The binder covered a largely helical surface of its target, a four helix bundle protein from Weeksellaceae. Leucine, tyrosine and phenylalanine side chains along the target's C-terminal helix formed the middle of this patch, bordered by a stretch near the N-terminus and by several charged and polar residues. All the structures and binding effects described here were computed, and none was measured.

Target sequence: MNTFQNLIVWQKSHELVLKIYEATKNFPKEEIYGITNQIRRASYSIPANIVEGRKKKTQKHKISFLSHSEGSLEEVKYFLILSKDLQYISNEIFLQLFNCAEEIGKLISGYEKFLKQNNKPNPL

Starting sequence of the 70-residue minibinder: GPKSIVEKIVDALNDLMDLYVAYRAANPGPDPDIVEEFHSIAEAIFFQENDRTLNAAKRRLEALRRLVQQ

Predicted structure:
Amino acid sequence: MNTFQNLIVWQKSHELVLKIYEATKNFPKEEIYGITNQIRRASYSIPANIVEGRKKKTQKHKISFLSHSEGSLEEVKYFLILSKDLQYISNEIFLQLFNCAEEIGKLISGYEKFLKQNNKPNPL
Amino acid sequence: GPKSIVEKIVDALNDLMDLYVAYRAANPGPDPDIVEEFHSIAEAIFFQENDRTLNAAKRRLEALRRLVQQ
Repeated sequence: MNTFQNLIVWQKSHELVLKIYEATKNFPKEEIYGITNQIRRASYSIPANIVEGRKKKTQKHKISFLSHSEGSLEEVKYFLILSKDLQYISNEIFLQLFNCAEEIGKLISGYEKFLKQNNKPNPL
Repeated sequence: GPKSIVEKIVDALNDLMDLYVAYRAANPGPDPDIVEEFHSIAEAIFFQENDRTLNAAKRRLEALRRLVQQ
């Protein structure tokens, strides 16, 4: 039985993915290989990298996967802004999704900062 | 309630970070078992499942605080 589905950080990240799929359902078909594809891919990379980083044995490997999740989260934020400015989503939907992304960002940043502080580089 | 579970997790991570920074400033050659306990608690806080598991991790944080401040 895979237990990562019980983790709060996974549940919040997965919820964002589902909301993005719903919000992008009616994007113009011209965006199928553009914004729609890009934001959806960035969104599911967030929980995927969190789960994979959990399995890593070293702090450096954990940091690498959390940094990828953080990068994907910033990409989601960019495409949400773009989608709002192109009027593909309402301001209400934009704020809902952006606030969800920011909440997840606080979780990732809090843990990543700790790992980076704890994993000091060796001065050679 | 007034604080979401996410806010509680972030607050706990910040509390742990504050303690860790103070510990490392006071201990340039830190005890590796204490450093490992800091790591273990951070992982428990970030990967917790509910308020009960978060509270268990917070109890470990308070025990660690008493240990490093004596």

## Design 1: M17R

M17, on the binder's first helix, lay against target F114 and Q117. When we introduced M17R, we saw tighter predicted binding, and this became the best design so far. The arginine kept both neighbours and also reached target K113, while binder V21 picked up target Q117. Its long aliphatic stem probably replaced the methionine's packing, with the charged tip suiting the polar edge of the site.

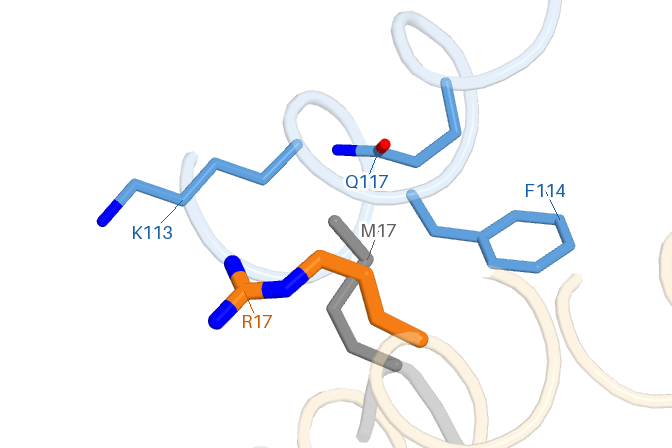
M17R with target K113, F114 and Q117, showing the old side chain in gray, the new one in orange and the target's residues in blue. Each close-up shows one of several predicted models, with close polar atoms joined by dashes; the description keeps to bonds found in a majority of the models.

## Design 2: V6Q

Earlier on the same helix, binder V6 touched target E103 and L107. Introduced there, V6Q was a large setback for predicted binding and was dropped. The glutamine met target K12 and L107 but lost E103. Placing an amide against a leucine, with no hydrogen bond to repay the loss of water, was the likely cost.

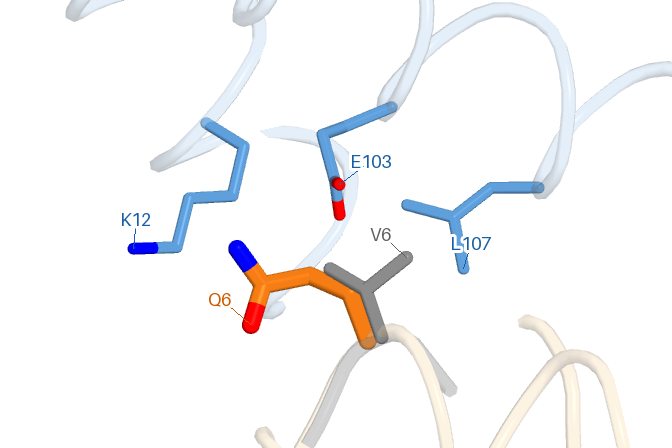
V6Q beside target K12, E103 and L107.

## Design 3: A42P

A42, in the binder's second helix, sat against target Y111 and F114. Modelled binding by the A42P variant trailed far behind that of the best design so far, so alanine stayed. Proline touched the same rings, and binder H39 shifted its packing from target Q59 to N118, but the contacts gained with M17R disappeared. Proline lacks the backbone hydrogen that a helix needs, and it probably distorted this one enough to disturb the wider interface.

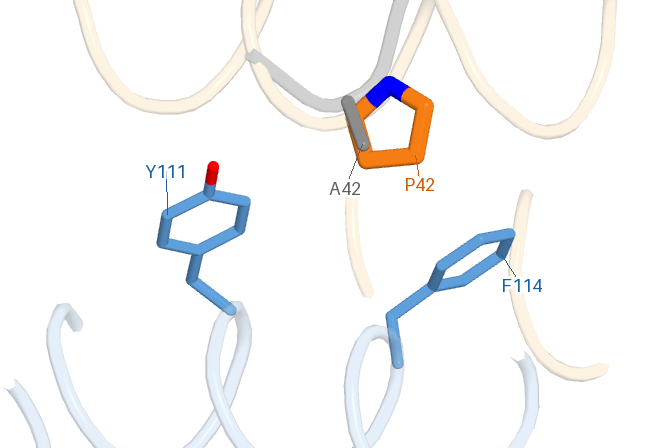
A42P beside target Y111 and F114.

## Design 4: R24K and F38N

Binder R24 only grazed target N118 and N122, whereas binder F38 rested on target F114. With R24K and F38N together, we saw much looser computed binding, and neither was kept. K24 had no stable target partner, and N38 still touched F114. Despite new contacts, including a salt bridge from binder E36 to target K120, binder Y20 lost its hold on target F114, Q117 and N118. I suspect the small, polar asparagine undermined the aromatic cluster around F114, but the two mutations were not separated.

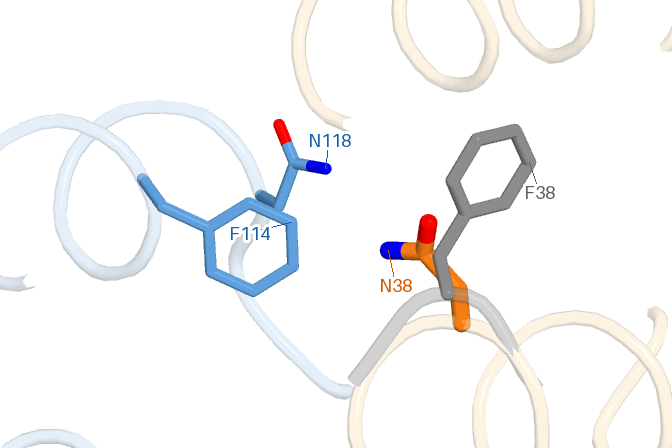
F38N with target F114 and N118.

## Design 5: V6W

V6W put the largest side chain in place of the binder valine that touched target E103 and L107. It was a severe setback for predicted binding, and valine was retained. Tryptophan reached target I8, V9, K12 and I104 as well as the old partners, but binder V10 lost target K106, and binder R17 and V21 lost target Q117. The ring seems to have propped the helix away from the target, gaining local contact at the expense of the fit further along.

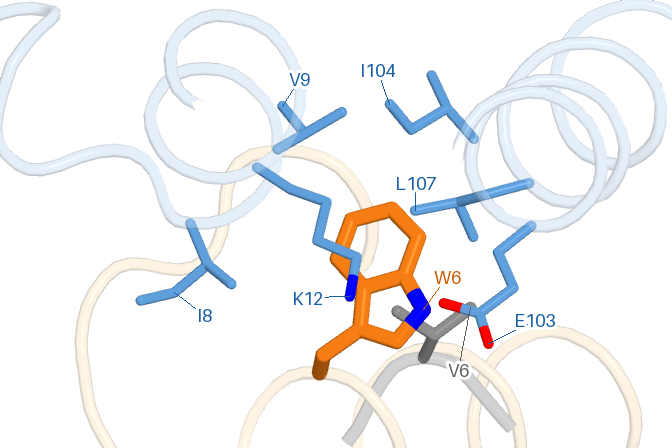
V6W among target I8, V9, K12, E103, I104 and L107.

## Design 6: L16A and R24L

Binder L16 leaned on target F114, and binder R24 skimmed target N118 and N122. Predicted binding by the variant with L16A and R24L surpassed that of the best design so far, and both were carried forward alongside M17R. A16 still reached F114, L24 just brushed target Q117, and binder F47 lost its contact with target Y111. These contacts do not explain the gain. Alanine may have eased crowding near F114, and both new residues suit a helix, but neither can be credited alone.

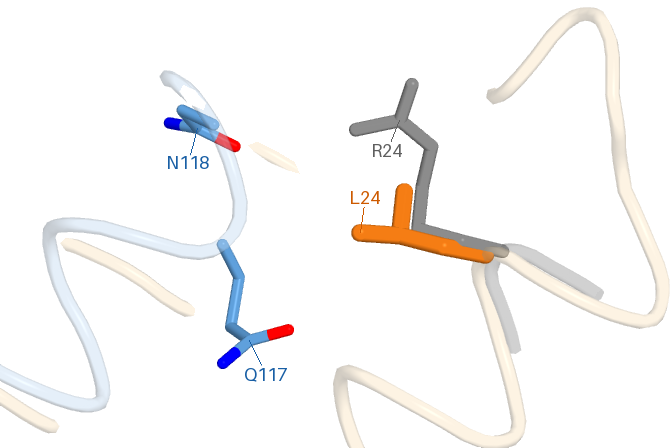
R24L with target Q117 and N118.

## Design 7: F38M

The ring of binder F38 lay against target F114. On introducing F38M, we saw steady predicted binding, and phenylalanine stayed. Methionine made only glancing contact with F114, which suggests that a ring was not essential here. Hydrophobic bulk may have been enough, a reading that also fits the poor showing of the pair containing F38N.

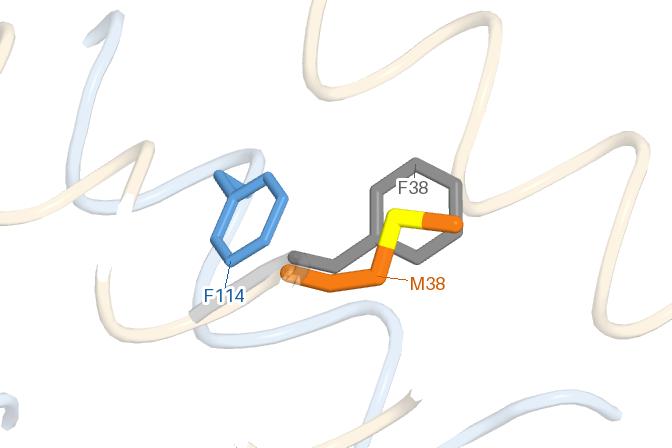
F38M beside target F114.

## Design 8: L13M and E49Q

Binder L13 covered target G110 and Y111, while E49, in the loop after the binder's second helix, touched target N6 and L7. Together, L13M and E49Q were a neutral change for modelled binding and were not adopted. M13 kept its partners and extended to target F114 as binder A16 lost that contact, and Q49 retained only N6. One binder side chain may simply have taken over from another at F114.

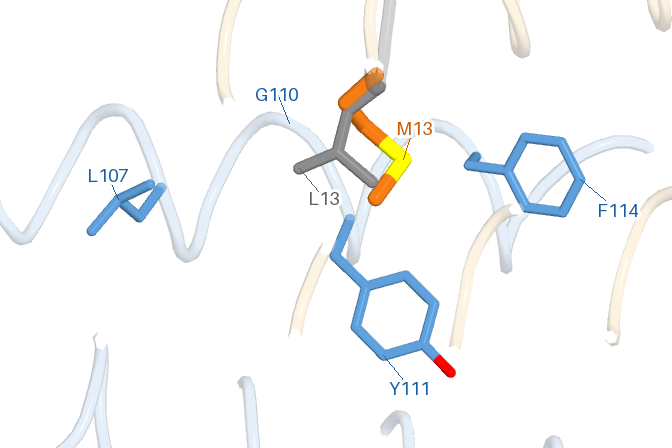
L13M with target L107, G110, Y111 and F114.

## Design 9: Q48A

In the same binder loop, Q48 formed a backbone-to-backbone hydrogen bond with target I8. Computed binding by the Q48A variant exceeded that of the best design so far, and the mutation was kept. The hydrogen bond, which needs no side chain, persisted, and no new contact accounted for the improvement. Perhaps removing a flexible polar side chain let the loop settle more easily against the target.

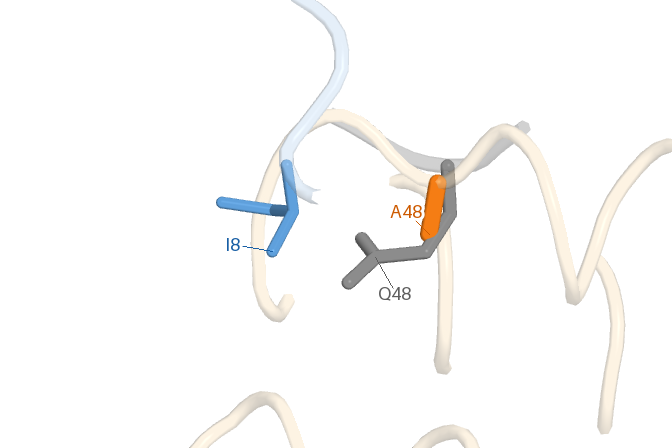
Q48A beside target I8.

## Design 10: V6L and A16V

Binder V6 now sat among target K12, E103 and L107, and binder A16 touched target F114. When V6L and A16V went in, predicted binding held steady, so the best design so far was unchanged. Both larger side chains kept the same partners, although binder H39 lost a hydrogen bond to target N118. Unless the mutations offset each other, position 6 apparently accepted a modestly larger aliphatic residue, in contrast to polar glutamine or bulky tryptophan.

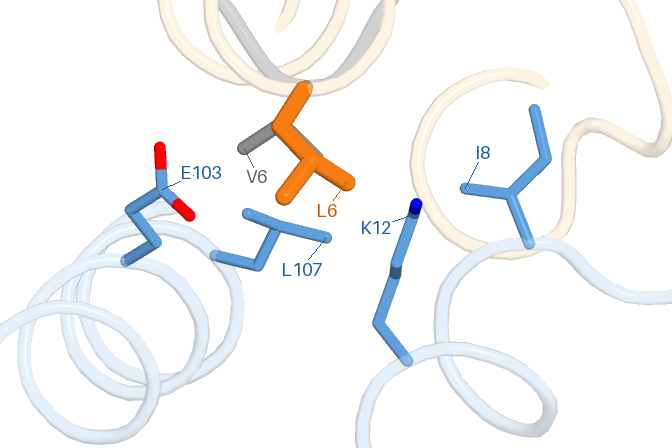
V6L with target I8, K12, E103 and L107.

## Design 11: L24F and A48F

Binder L24 lightly touched target Q117, and binder A48 held the backbone hydrogen bond to target I8. Introducing L24F and A48F was a major setback for computed binding, and both were discarded. F24 hardly reached the target, grazing K120. F48 kept the hydrogen bond and laid its ring on I8, while binder I5 and I9 lost their contacts with that residue. The ring plausibly displaced those isoleucines, though a contribution from L24F cannot be excluded.

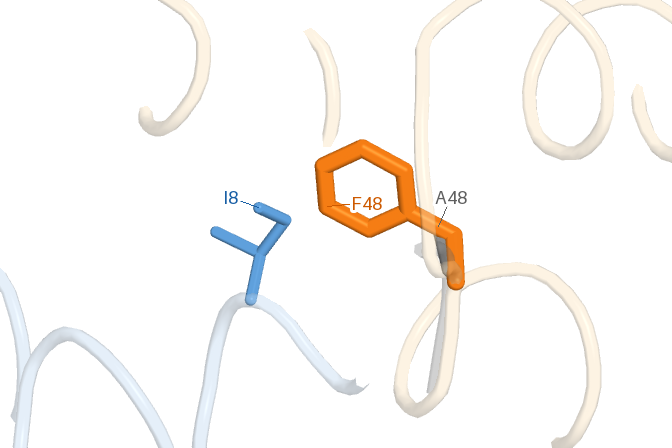
A48F beside target I8.

## Design 12: L13F and F47V

Binder L13 lay over target G110 and Y111, and binder F47 against target L7, V9 and R54. Predicted binding with L13F and F47V trailed that of the best design so far, and the pair was dropped. F13 kept the same neighbours, but V47 no longer reached V9. Binder F46 gained target I50, yet both it and binder V10 lost target L107, and binder R17 lost target F114. Extra bulk at 13, missing bulk at 47, or both may have shifted how the helices sat.

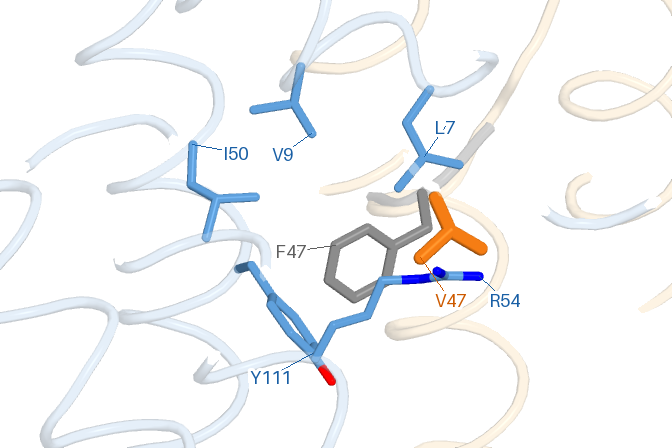
F47V with target L7, V9, I50, R54 and Y111.

## Design 13: E49L

At this stage binder E49 touched target N6. With E49L we saw essentially unchanged modelled binding, and glutamate remained. Leucine added contact with target L7, but this edge of the interface was probably too exposed for extra hydrophobic surface to matter much.

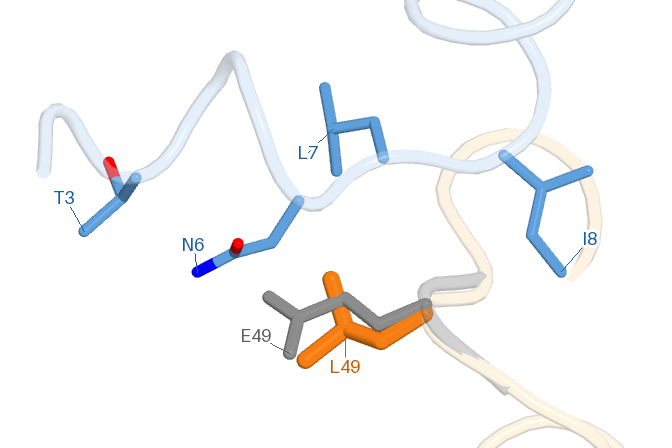
E49L with target T3, N6, L7 and I8.

## Design 14: E49D

E49D shortened the same binder side chain next to target N6 while preserving its charge. It was neutral for predicted binding and was not taken forward. Aspartate still touched N6, although binder Y20 and H39 lost their hydrogen bonds to target N118. Position 49 thus seemed undemanding, and those distant bonds may have contributed little on their own.

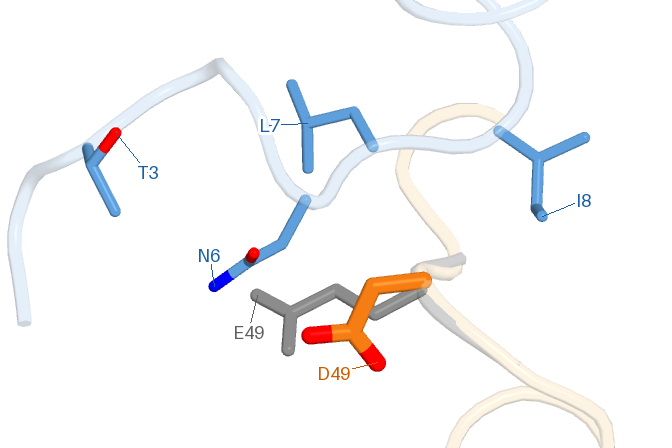
E49D with target T3, N6, L7 and I8.

## Design 15: P28L

P28, in the loop between the binder's first and second helices, had no lasting contact with the target. Computed binding by the P28L variant resembled that of the best design so far, and proline stayed. Leucine found no stable partner either, presumably because the position lay outside the binding surface.

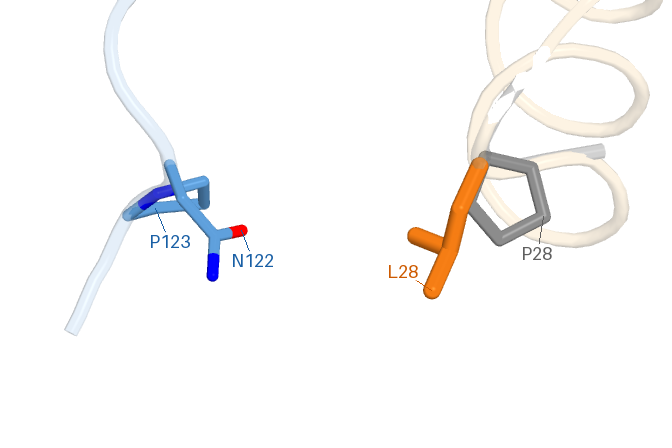
P28L with target N122 and P123.

## Design 16: H39N and F47Y

Binder H39 touched target Q59 and F114 and hydrogen-bonded to N118, while binder F47 rested on target L7, V9 and R54. When we introduced H39N and F47Y, predicted binding stayed level, and neither was kept. N39 retained Q59 and the bond to N118 but lost F114. Y47 preserved the ring's packing and added hydrogen bonds to the backbone of target I50 and R54, and binder F46 also reached I50. A gain might have cancelled a loss, or both mutations might have mattered little.

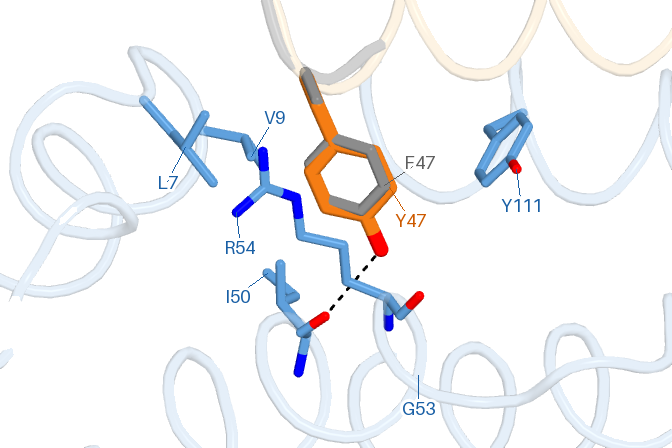
F47Y, made alongside H39N, with target L7, V9, I50, G53, R54 and Y111.

## Design 17: F47Y

Here F47Y was made alone, adding a hydroxyl to the binder ring that lay on target L7, V9 and R54. It was a neutral change for modelled binding, so phenylalanine remained. Tyrosine again kept the packing and bonded to the backbone of target I50 and R54. Those bonds probably just repaid the cost of removing water from the hydroxyl, and the result suggests that H39N had also been close to neutral.

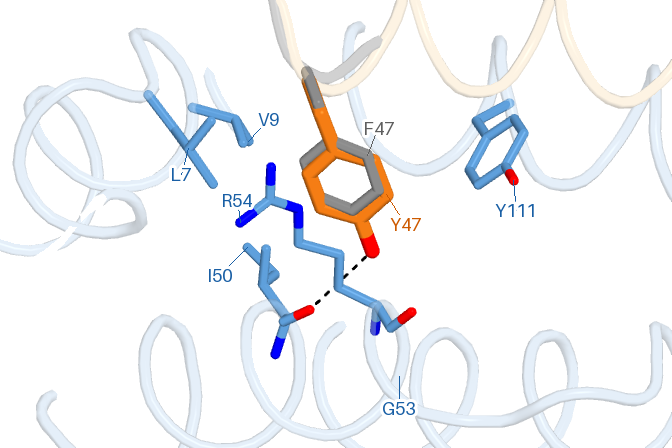
F47Y alone, with target L7, V9, I50, G53, R54 and Y111.

## The overall best and what the target favored

The overall best was design 9, carrying L16A, M17R, R24L and Q48A. Its predicted binding was far better than that of the start, and its interface was modelled with confidence.

Final sequence: GPKSIVEKIVDALNDARDLYVAYLAANPGPDPDIVEEFHSIAEAIFFAENDRTLNAAKRRLEALRRLVQQ

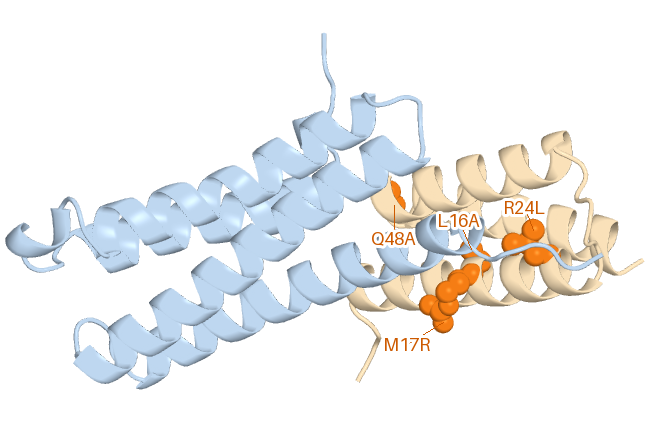
The whole final complex, with the target in pale blue, the binder in pale orange and the side chains that differ from the start as orange spheres.

The predictions favored a closely fitted hydrophobic face built from two binder helices. On the first, I5, V6, I9, V10 and L13 covered target I8, L107, G110 and Y111. On the second, F46 and F47 spanned target L7, V9, R54, L66, L107 and Y111. Binder A16, Y20, F38, H39 and A42 surrounded target F114, and binder E43 formed a salt bridge with target K62. Several of these positions were never varied, so their importance is inferred from the structure.

The preferred binder side chains were a modest aliphatic residue at 6, arginine at 17, alanine over proline at 42, and alanine at 48, where the backbone bonded to target I8. Alanine at 16 and leucine at 24 were favored as a pair. Position 38 accepted phenylalanine or methionine, 47 accepted phenylalanine or tyrosine, and 28 and 49 tolerated what was tried.

The predictions argued against a polar or very large residue at 6 and a proline within the second helix. Less certainly, since they came from paired mutations, they also argued against asparagine at 38, valine at 47, lysine at 24 and phenylalanine at 13, 24 or 48. Added contacts did not reliably improve predicted binding, and the largest setbacks all came with a loss of packing elsewhere along the binder's first helix.